Target, a CENP-V/GFA domain-containing protein from Alphaproteobacteria: MADARCSCGALRLMLSEPAKLVVACHCLDCQRRTGAPFGVGAFYPVDAVAISGTSKEFTREAASGGKVHTYFCPSCGSSVYWKADNLPSFVGVAVGAMADPKFPAPARSVFEQSKHDWVQIEGAEHFQQSSAAKNSN

Starting antibody Fv: VH: EVQLVQSGAEVKKPGSSVKVSCKASGGTLGDATINWVRQAPGQGLEWMGGILRYFNLVNYAQKFQGRVTITADESTSTAYMELSSLRSEDTAVYFCARESYDEGGRSDIWGQGTMVTVSS VL: QSVLTQPPSASGTPGLRVTISCSGSSSNIGINYVNWYQHLPGTAPKLLIHSNSKRPSGVPDRFSGSKSGTSASLAISGLQSEDEADYYCAATDSRTRDWVFGGGTKLTVL

Structure prediction before any mutation:
Amino acid sequence: MADARCSCGALRLMLSEPAKLVVACHCLDCQRRTGAPFGVGAFYPVDAVAISGTSKEFTREAASGGKVHTYFCPSCGSSVYWKADNLPSFVGVAVGAMADPKFPAPARSVFEQSKHDWVQIEGAEHFQQSSAAKNSN
Amino acid sequence: EVQLVQSGAEVKKPGSSVKVSCKASGGTLGDATINWVRQAPGQGLEWMGGILRYFNLVNYAQKFQGRVTITADESTSTAYMELSSLRSEDTAVYFCARESYDEGGRSDIWGQGTMVTVSS
Amino acid sequence: QSVLTQPPSASGTPGLRVTISCSGSSSNIGINYVNWYQHLPGTAPKLLIHSNSKRPSGVPDRFSGSKSGTSASLAISGLQSEDEADYYCAATDSRTRDWVFGGGTKLTVL
């Protein structure tokens, strides 16, 4: 069981199953959202996520259509989790919000076309764009 | 309203392969995992593997690693499980099941089952 | 041998309560959610309990689940004759990453 929270502790998630996938994402939206050279997200089934506290939503358009709903703490500003319209069965959780250096490493590194040259994600499968299913369209 | 409809019963010889299909009717395969579970006569339920199609992620039970292949074809809304090098102990009913998550919480959708008999 | 251990059989009296146990380890039930399935022969299995204690829509509240340490329990109150079925616990085993089922419990309603 993992525990994610914003900087001030007011927004918390309890995670009661292992993540289905851990991803390092180098897309520019993830860079802007985190203020870091990349973001790391873990995807959980919605029934594995218990959310407490207050969040504020920021919604952006996804390139694939539909929207990404990001949720941040209104008190301290930490972006903690998100939901995508095209993935309604899952919640994305910021791995940094776990504040756990033993959290499992990313299995995939995606959107490397916008990765900083000095960043390396060891042990991951690497993708220039999304790692979503090949036969979708 | 979505139903999972599986292919019909099969009789196979030892050493051959079987490919069972699982078609989503009235909807799509969805974004959640499709699992394959079997039950041999007089035995309990046994997970074989699952596919999370959206992420191109397939997991196989340790027992079946190397003999089972799980795939999906989104254009036909059909998942497949193929088991090779069949033995008599592979005689079983094979089920597909889809995890489903909605505002009311989790629910599962199961196919009707496919009987596979392995006999010489 | 099942990774998750259940009694092979159980019996109960109509109107009363029965409990079915499931014993695992720190690598499965100890850290992961437990599900329970009802299986009537000739039909597909049915999810009764997910996430240790939560009921899917349409499952009567006389079915309840709980977890303590490395063990889980399914309780059925107000037992009815149609509850006669096989019951399976299931959990992910983090050591193998397999989704594992218990050996099953045949419930007889007397």

The site combines a hydrophobic patch (Leu21, Phe43, Pro45, Leu87, Phe90) with polar and charged residues, including Ser16, Glu17, Asp47, Ser89 and Arg108. Antibody residues are marked heavy or light and numbered sequentially along each chain. All structures and binding changes come from computational modelling, and none is measured.

## Step 1: heavy 55

Glutamate goes in place of heavy Phe55, a CDR-H2 residue that rests against target Leu21, Phe43 and Leu87 and hydrogen-bonds through its backbone to Arg108. With this replacement, the target is predicted to be engaged far worse than by the running best, here the starting design. No reliable pose emerges, but a carboxylate is probably costly to bury among nonpolar side chains.

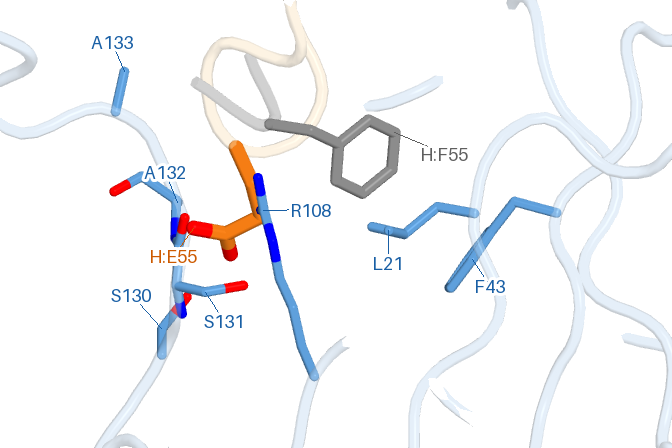
Glutamate (orange) in place of heavy Phe55 (gray), overlaid on the earlier pose, with target residues including Leu21, Phe43 and Arg108 in blue. Each close-up shows one of several predicted models, with close polar atoms joined by dashes; the text goes by what most predictions agree on, which may be fewer bonds.

## Step 2: heavy 101

Leucine is tried in place of heavy Tyr101, which lies in CDR-H3 against target Pro45, Asp47 and Ser89. The variant behaves in the model as a severely compromised binder. Its placement is uncertain, though the loss suggests that hydrophobicity alone is insufficient here.

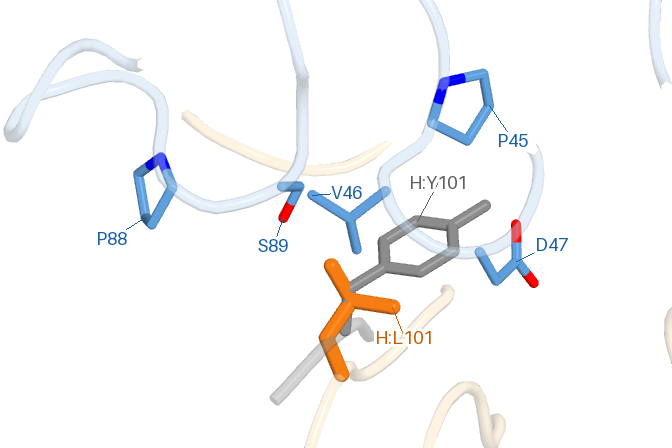
Leucine in place of heavy Tyr101, overlaid on the earlier pose beside target Pro45, Asp47 and Ser89.

## Step 3: heavy 55

Leucine stands in place of heavy Phe55, whose ring meets target Leu21, Phe43 and Leu87. In this variant, the predicted interaction is greatly weakened. The new contacts cannot be assigned. Since leucine is also nonpolar, the patch seems to need the ring's size or flat shape.

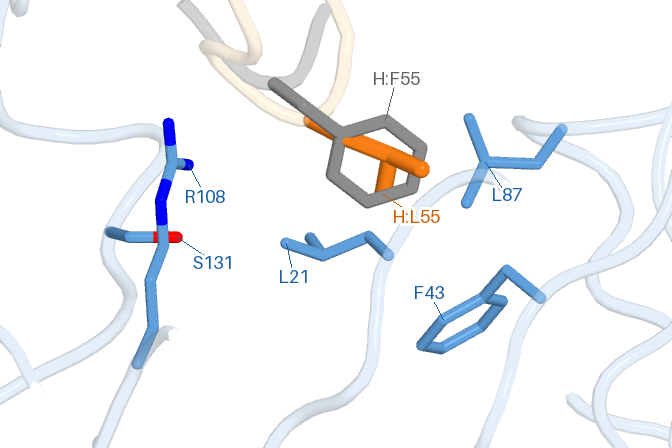
Leucine in place of heavy Phe55, with target Leu21, Phe43 and Leu87.

## Step 4: heavy 56

Serine goes in place of heavy Asn56, whose backbone hydrogen-bonds to target Arg108. Predicted binding after the replacement is about unchanged. The bond persists, presumably because it needs no particular side chain. Heavy Tyr101 and light Ser51 gain hydrogen bonds to target Asp47 without evident benefit, and serine is not carried forward.

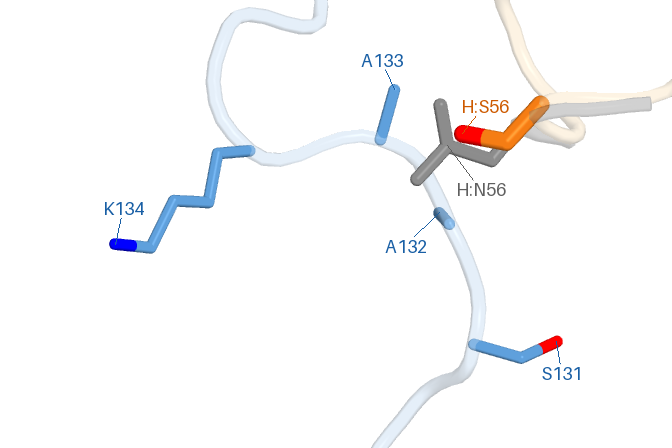
Serine in place of heavy Asn56, with target Ser131 to Lys134.

## Step 5: heavy 101

Asparagine is put in place of heavy Tyr101, the neighbour of target Pro45, Asp47 and Ser89. The variant is computed to underperform the running best by a wide margin. No dependable pose results. A small amide can form hydrogen bonds but probably cannot supply the ring's packing surface.

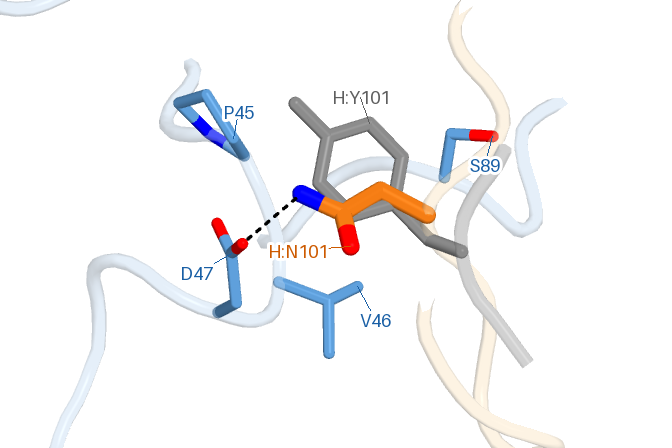
Asparagine in place of heavy Tyr101, with target Pro45, Asp47 and Ser89.

## Step 6: heavy 101 and light 33

Glutamine in place of heavy Tyr101 accompanies phenylalanine in place of light Tyr33. The heavy tyrosine touches target Pro45, Asp47 and Ser89, while the light one, in CDR-L1, lies against target Ser16 and Glu17 and hydrogen-bonds to Ser16. With both replacements, the target is expected to be engaged worse than by the running best. The geometry is unresolved, and the lost ring, the lost light-chain hydroxyl or both could be responsible.

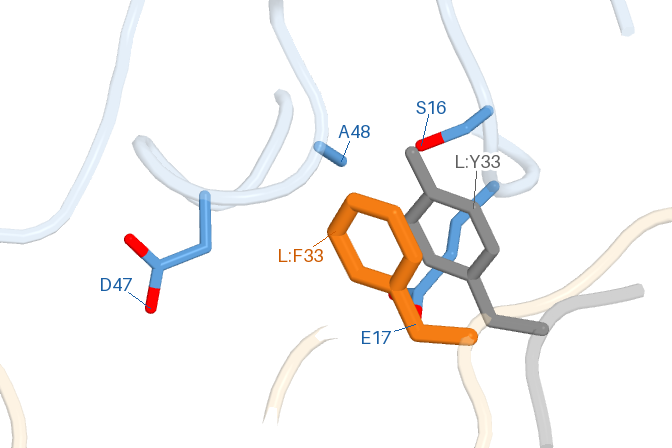
Phenylalanine in place of light Tyr33, with target Ser16 and Glu17.

## Step 7: heavy 54 and 55

Lysine goes in place of heavy Tyr54, and tyrosine in place of heavy Phe55. The former residue contacts target Asn86 and Leu87 and shares a backbone hydrogen bond with Ala133, and the latter occupies the hydrophobic patch. The variant is modelled as a much poorer binder. It has no trustworthy pose. Lost aromatic packing or a buried hydroxyl may contribute, but the effects cannot be separated.

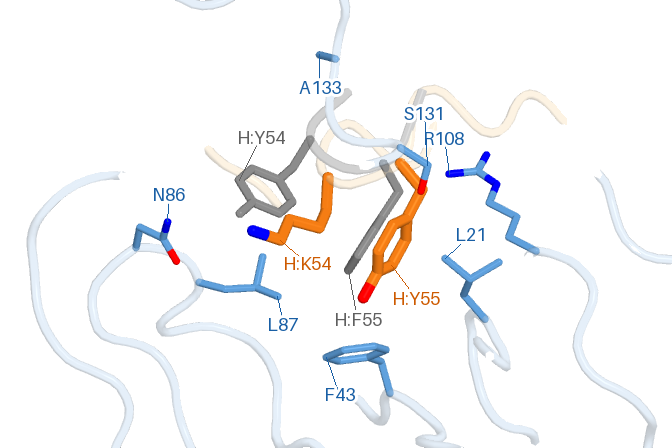
Lysine and tyrosine in place of heavy Tyr54 and Phe55, overlaid on the earlier pose near target Leu21, Phe43, Asn86 and Leu87.

## Step 8: heavy 106

Tryptophan is tried in place of heavy Arg106, a CDR-H3 residue leaning on target Asp47. In this variant, the computed interaction is sharply weakened. The complex cannot be placed with confidence, but a bulky neutral ring plausibly suits this acidic surface less than a flexible cation does.

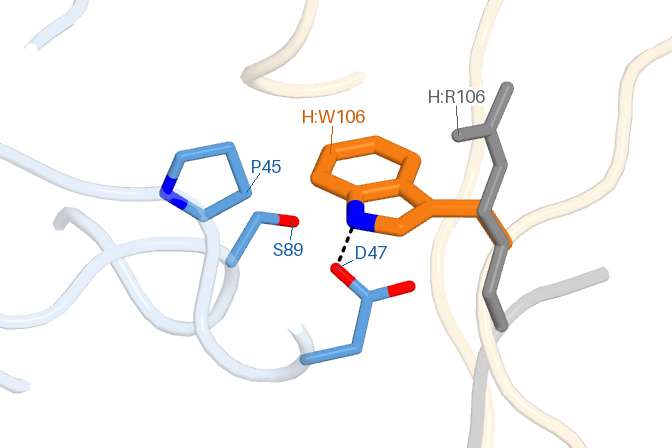
Tryptophan in place of heavy Arg106, with target Pro45, Asp47 and Ser89.

## Step 9: heavy 103 and light 92

Threonine in place of heavy Glu103 is paired with glutamate in place of light Thr92. Neither original residue touches the target consistently. Predicted binding after these replacements is improved, and both enter the running best.

Heavy Thr103 only grazes target Val46, and light Glu92 makes no lasting contact. Elsewhere, heavy Arg106 gains a salt bridge to target Glu17, heavy Tyr101 trades packing on target Asp47 for Phe90, and heavy Tyr54 loses its backbone bond to target Ala133. The benefit may be indirect and cannot be credited to either replacement alone.

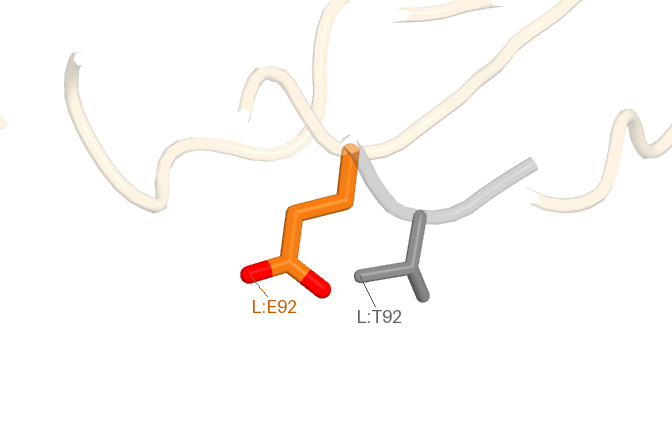
Glutamate in place of light Thr92, with no target residue near enough to draw.

## Step 10: heavy 54 and 103

Asparagine goes in place of heavy Tyr54, now resting on target Leu87, and phenylalanine in place of heavy Thr103, which brushes target Val46. The pair roughly matches the running best in the model and is not kept. Heavy Asn54 still meets target Leu87 and adds a hydrogen bond to the Asn86 backbone, perhaps offsetting the missing ring. Heavy Phe103 scarcely reaches target Val46.

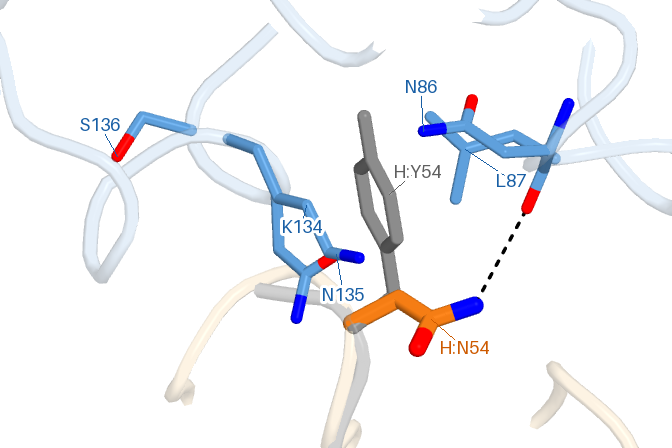
Asparagine in place of heavy Tyr54, with target Asn86 and Leu87.

## Step 11: light 32

Tyrosine stands in place of light Asn32, a CDR-L1 residue without stable target contact. With this replacement, the target is predicted to be engaged far worse than by the running best. No reliable pose is found, and the contacts do not explain the loss.

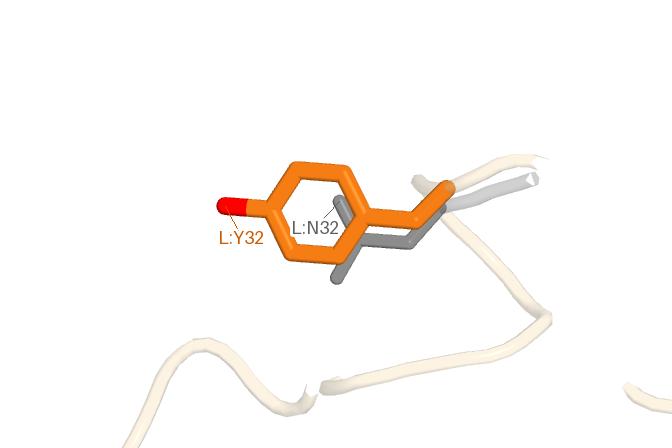
Tyrosine in place of light Asn32, overlaid on the earlier pose, with no target residue in range.

## Step 12: light 33

Arginine goes in place of light Tyr33, which lies against target Ser16 and Glu17 and hydrogen-bonds to the Ser16 backbone. The variant behaves in the model as an improved binder and becomes the running best.

Arginine keeps the hydrogen bond and forms a salt bridge with target Glu17, so charge complementarity is a likely reason. Meanwhile, heavy Arg106 loses its contacts with target Glu17 and Asp47, and heavy Ala32 takes over from heavy Tyr101 against target Phe90.

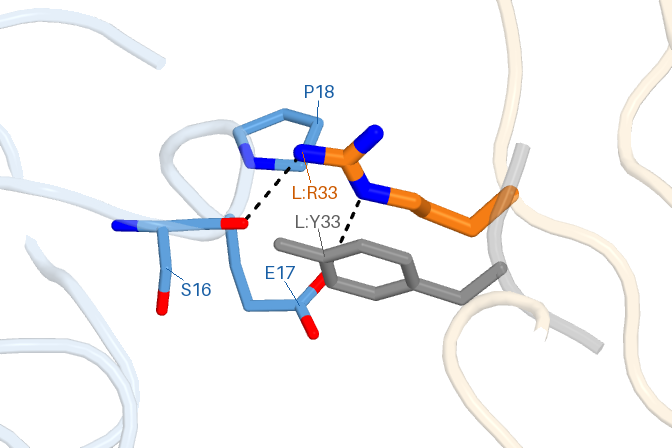
Arginine in place of light Tyr33, with target Ser16, Glu17 and Pro18.

## Step 13: heavy 101 and 103

Glutamine is put in place of both heavy Tyr101 and heavy Thr103. The tyrosine now contacts target Lys20, Pro45 and Ser89, with hydrogen bonds to Lys20 and Ser89, while the threonine skims target Val46 and Asp47. In this variant, the predicted interaction is greatly weakened.

The pose shifts. Heavy Gln101 touches target Asp47 and Ser89, hydrogen-bonding to the former, and heavy Gln103 has no consistent partner. Heavy Arg106 gains a salt bridge to target Asp47, but heavy Ala32 leaves target Phe90. The new polar contacts apparently fail to repay the lost packing, although neither replacement is isolated.

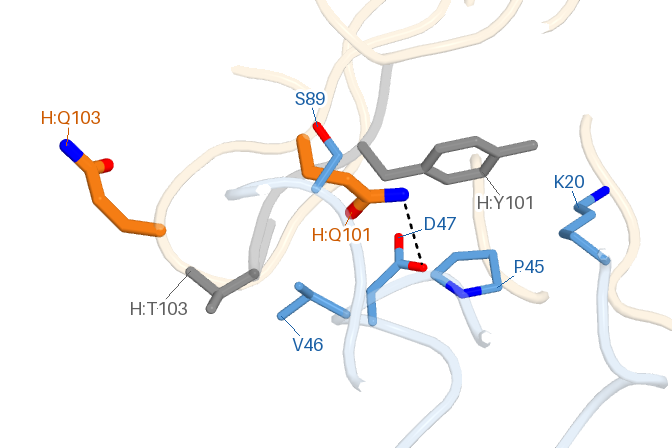
Glutamine in place of heavy Tyr101 and Thr103, with target Lys20, Pro45, Asp47 and Ser89.

## Step 14: heavy 100

Isoleucine is tried in place of heavy Ser100, which makes glancing contact with target Ser89. The variant is computed to outperform the running best and is carried forward. Isoleucine has no persistent target contact, but heavy Tyr101 regains target Phe90, and heavy Arg106 recovers its salt bridge to target Glu17 and its packing against Asp47. The branched side chain may act by steadying CDR-H3.

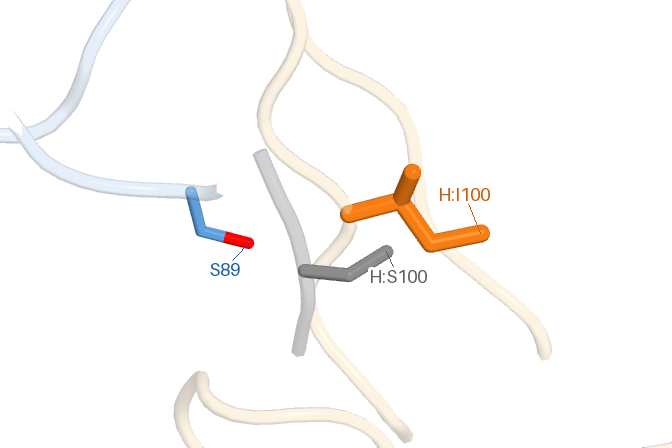
Isoleucine in place of heavy Ser100, with target Ser89.

## The resulting design

The overall best comes from step 14 and is predicted to bind far better than the start, with a confidently modelled interface. It carries heavy Ile100 and Thr103 with light Arg33 and Glu92.

Final sequence: VH: EVQLVQSGAEVKKPGSSVKVSCKASGGTLGDATINWVRQAPGQGLEWMGGILRYFNLVNYAQKFQGRVTITADESTSTAYMELSSLRSEDTAVYFCAREIYDTGGRSDIWGQGTMVTVSS VL: QSVLTQPPSASGTPGLRVTISCSGSSSNIGINRVNWYQHLPGTAPKLLIHSNSKRPSGVPDRFSGSKSGTSASLAISGLQSEDEADYYCAAEDSRTRDWVFGGGTKLTVL

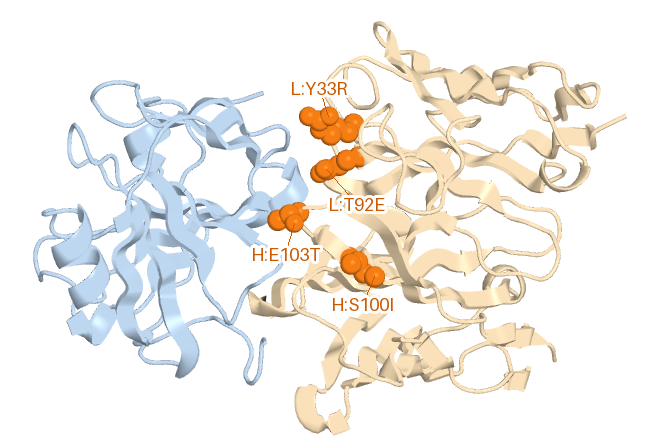
The final complex, with the target pale blue, the antibody pale orange and side chains differing from the start as orange spheres.

The predictions favor two aromatic anchors: phenylalanine at heavy 55 against target Leu21, Phe43 and Leu87, and tyrosine at heavy 101 against target Lys20, Pro45, Ser89 and Phe90. They also favor arginine at light 33 and heavy 106, facing the acidic surface formed by target Glu17 and Asp47. Heavy Asp31, Ala32 and Leu52 together cover target Leu87 to Phe90, but alternatives there are untested.

Heavy 54, 56 and 103 appear to tolerate some variation, and positions without steady contact can still matter, as isoleucine at heavy 100 shows. The predictions argue against aliphatic or non-aromatic polar side chains at either anchor, tryptophan at heavy 106 and tyrosine at light 32.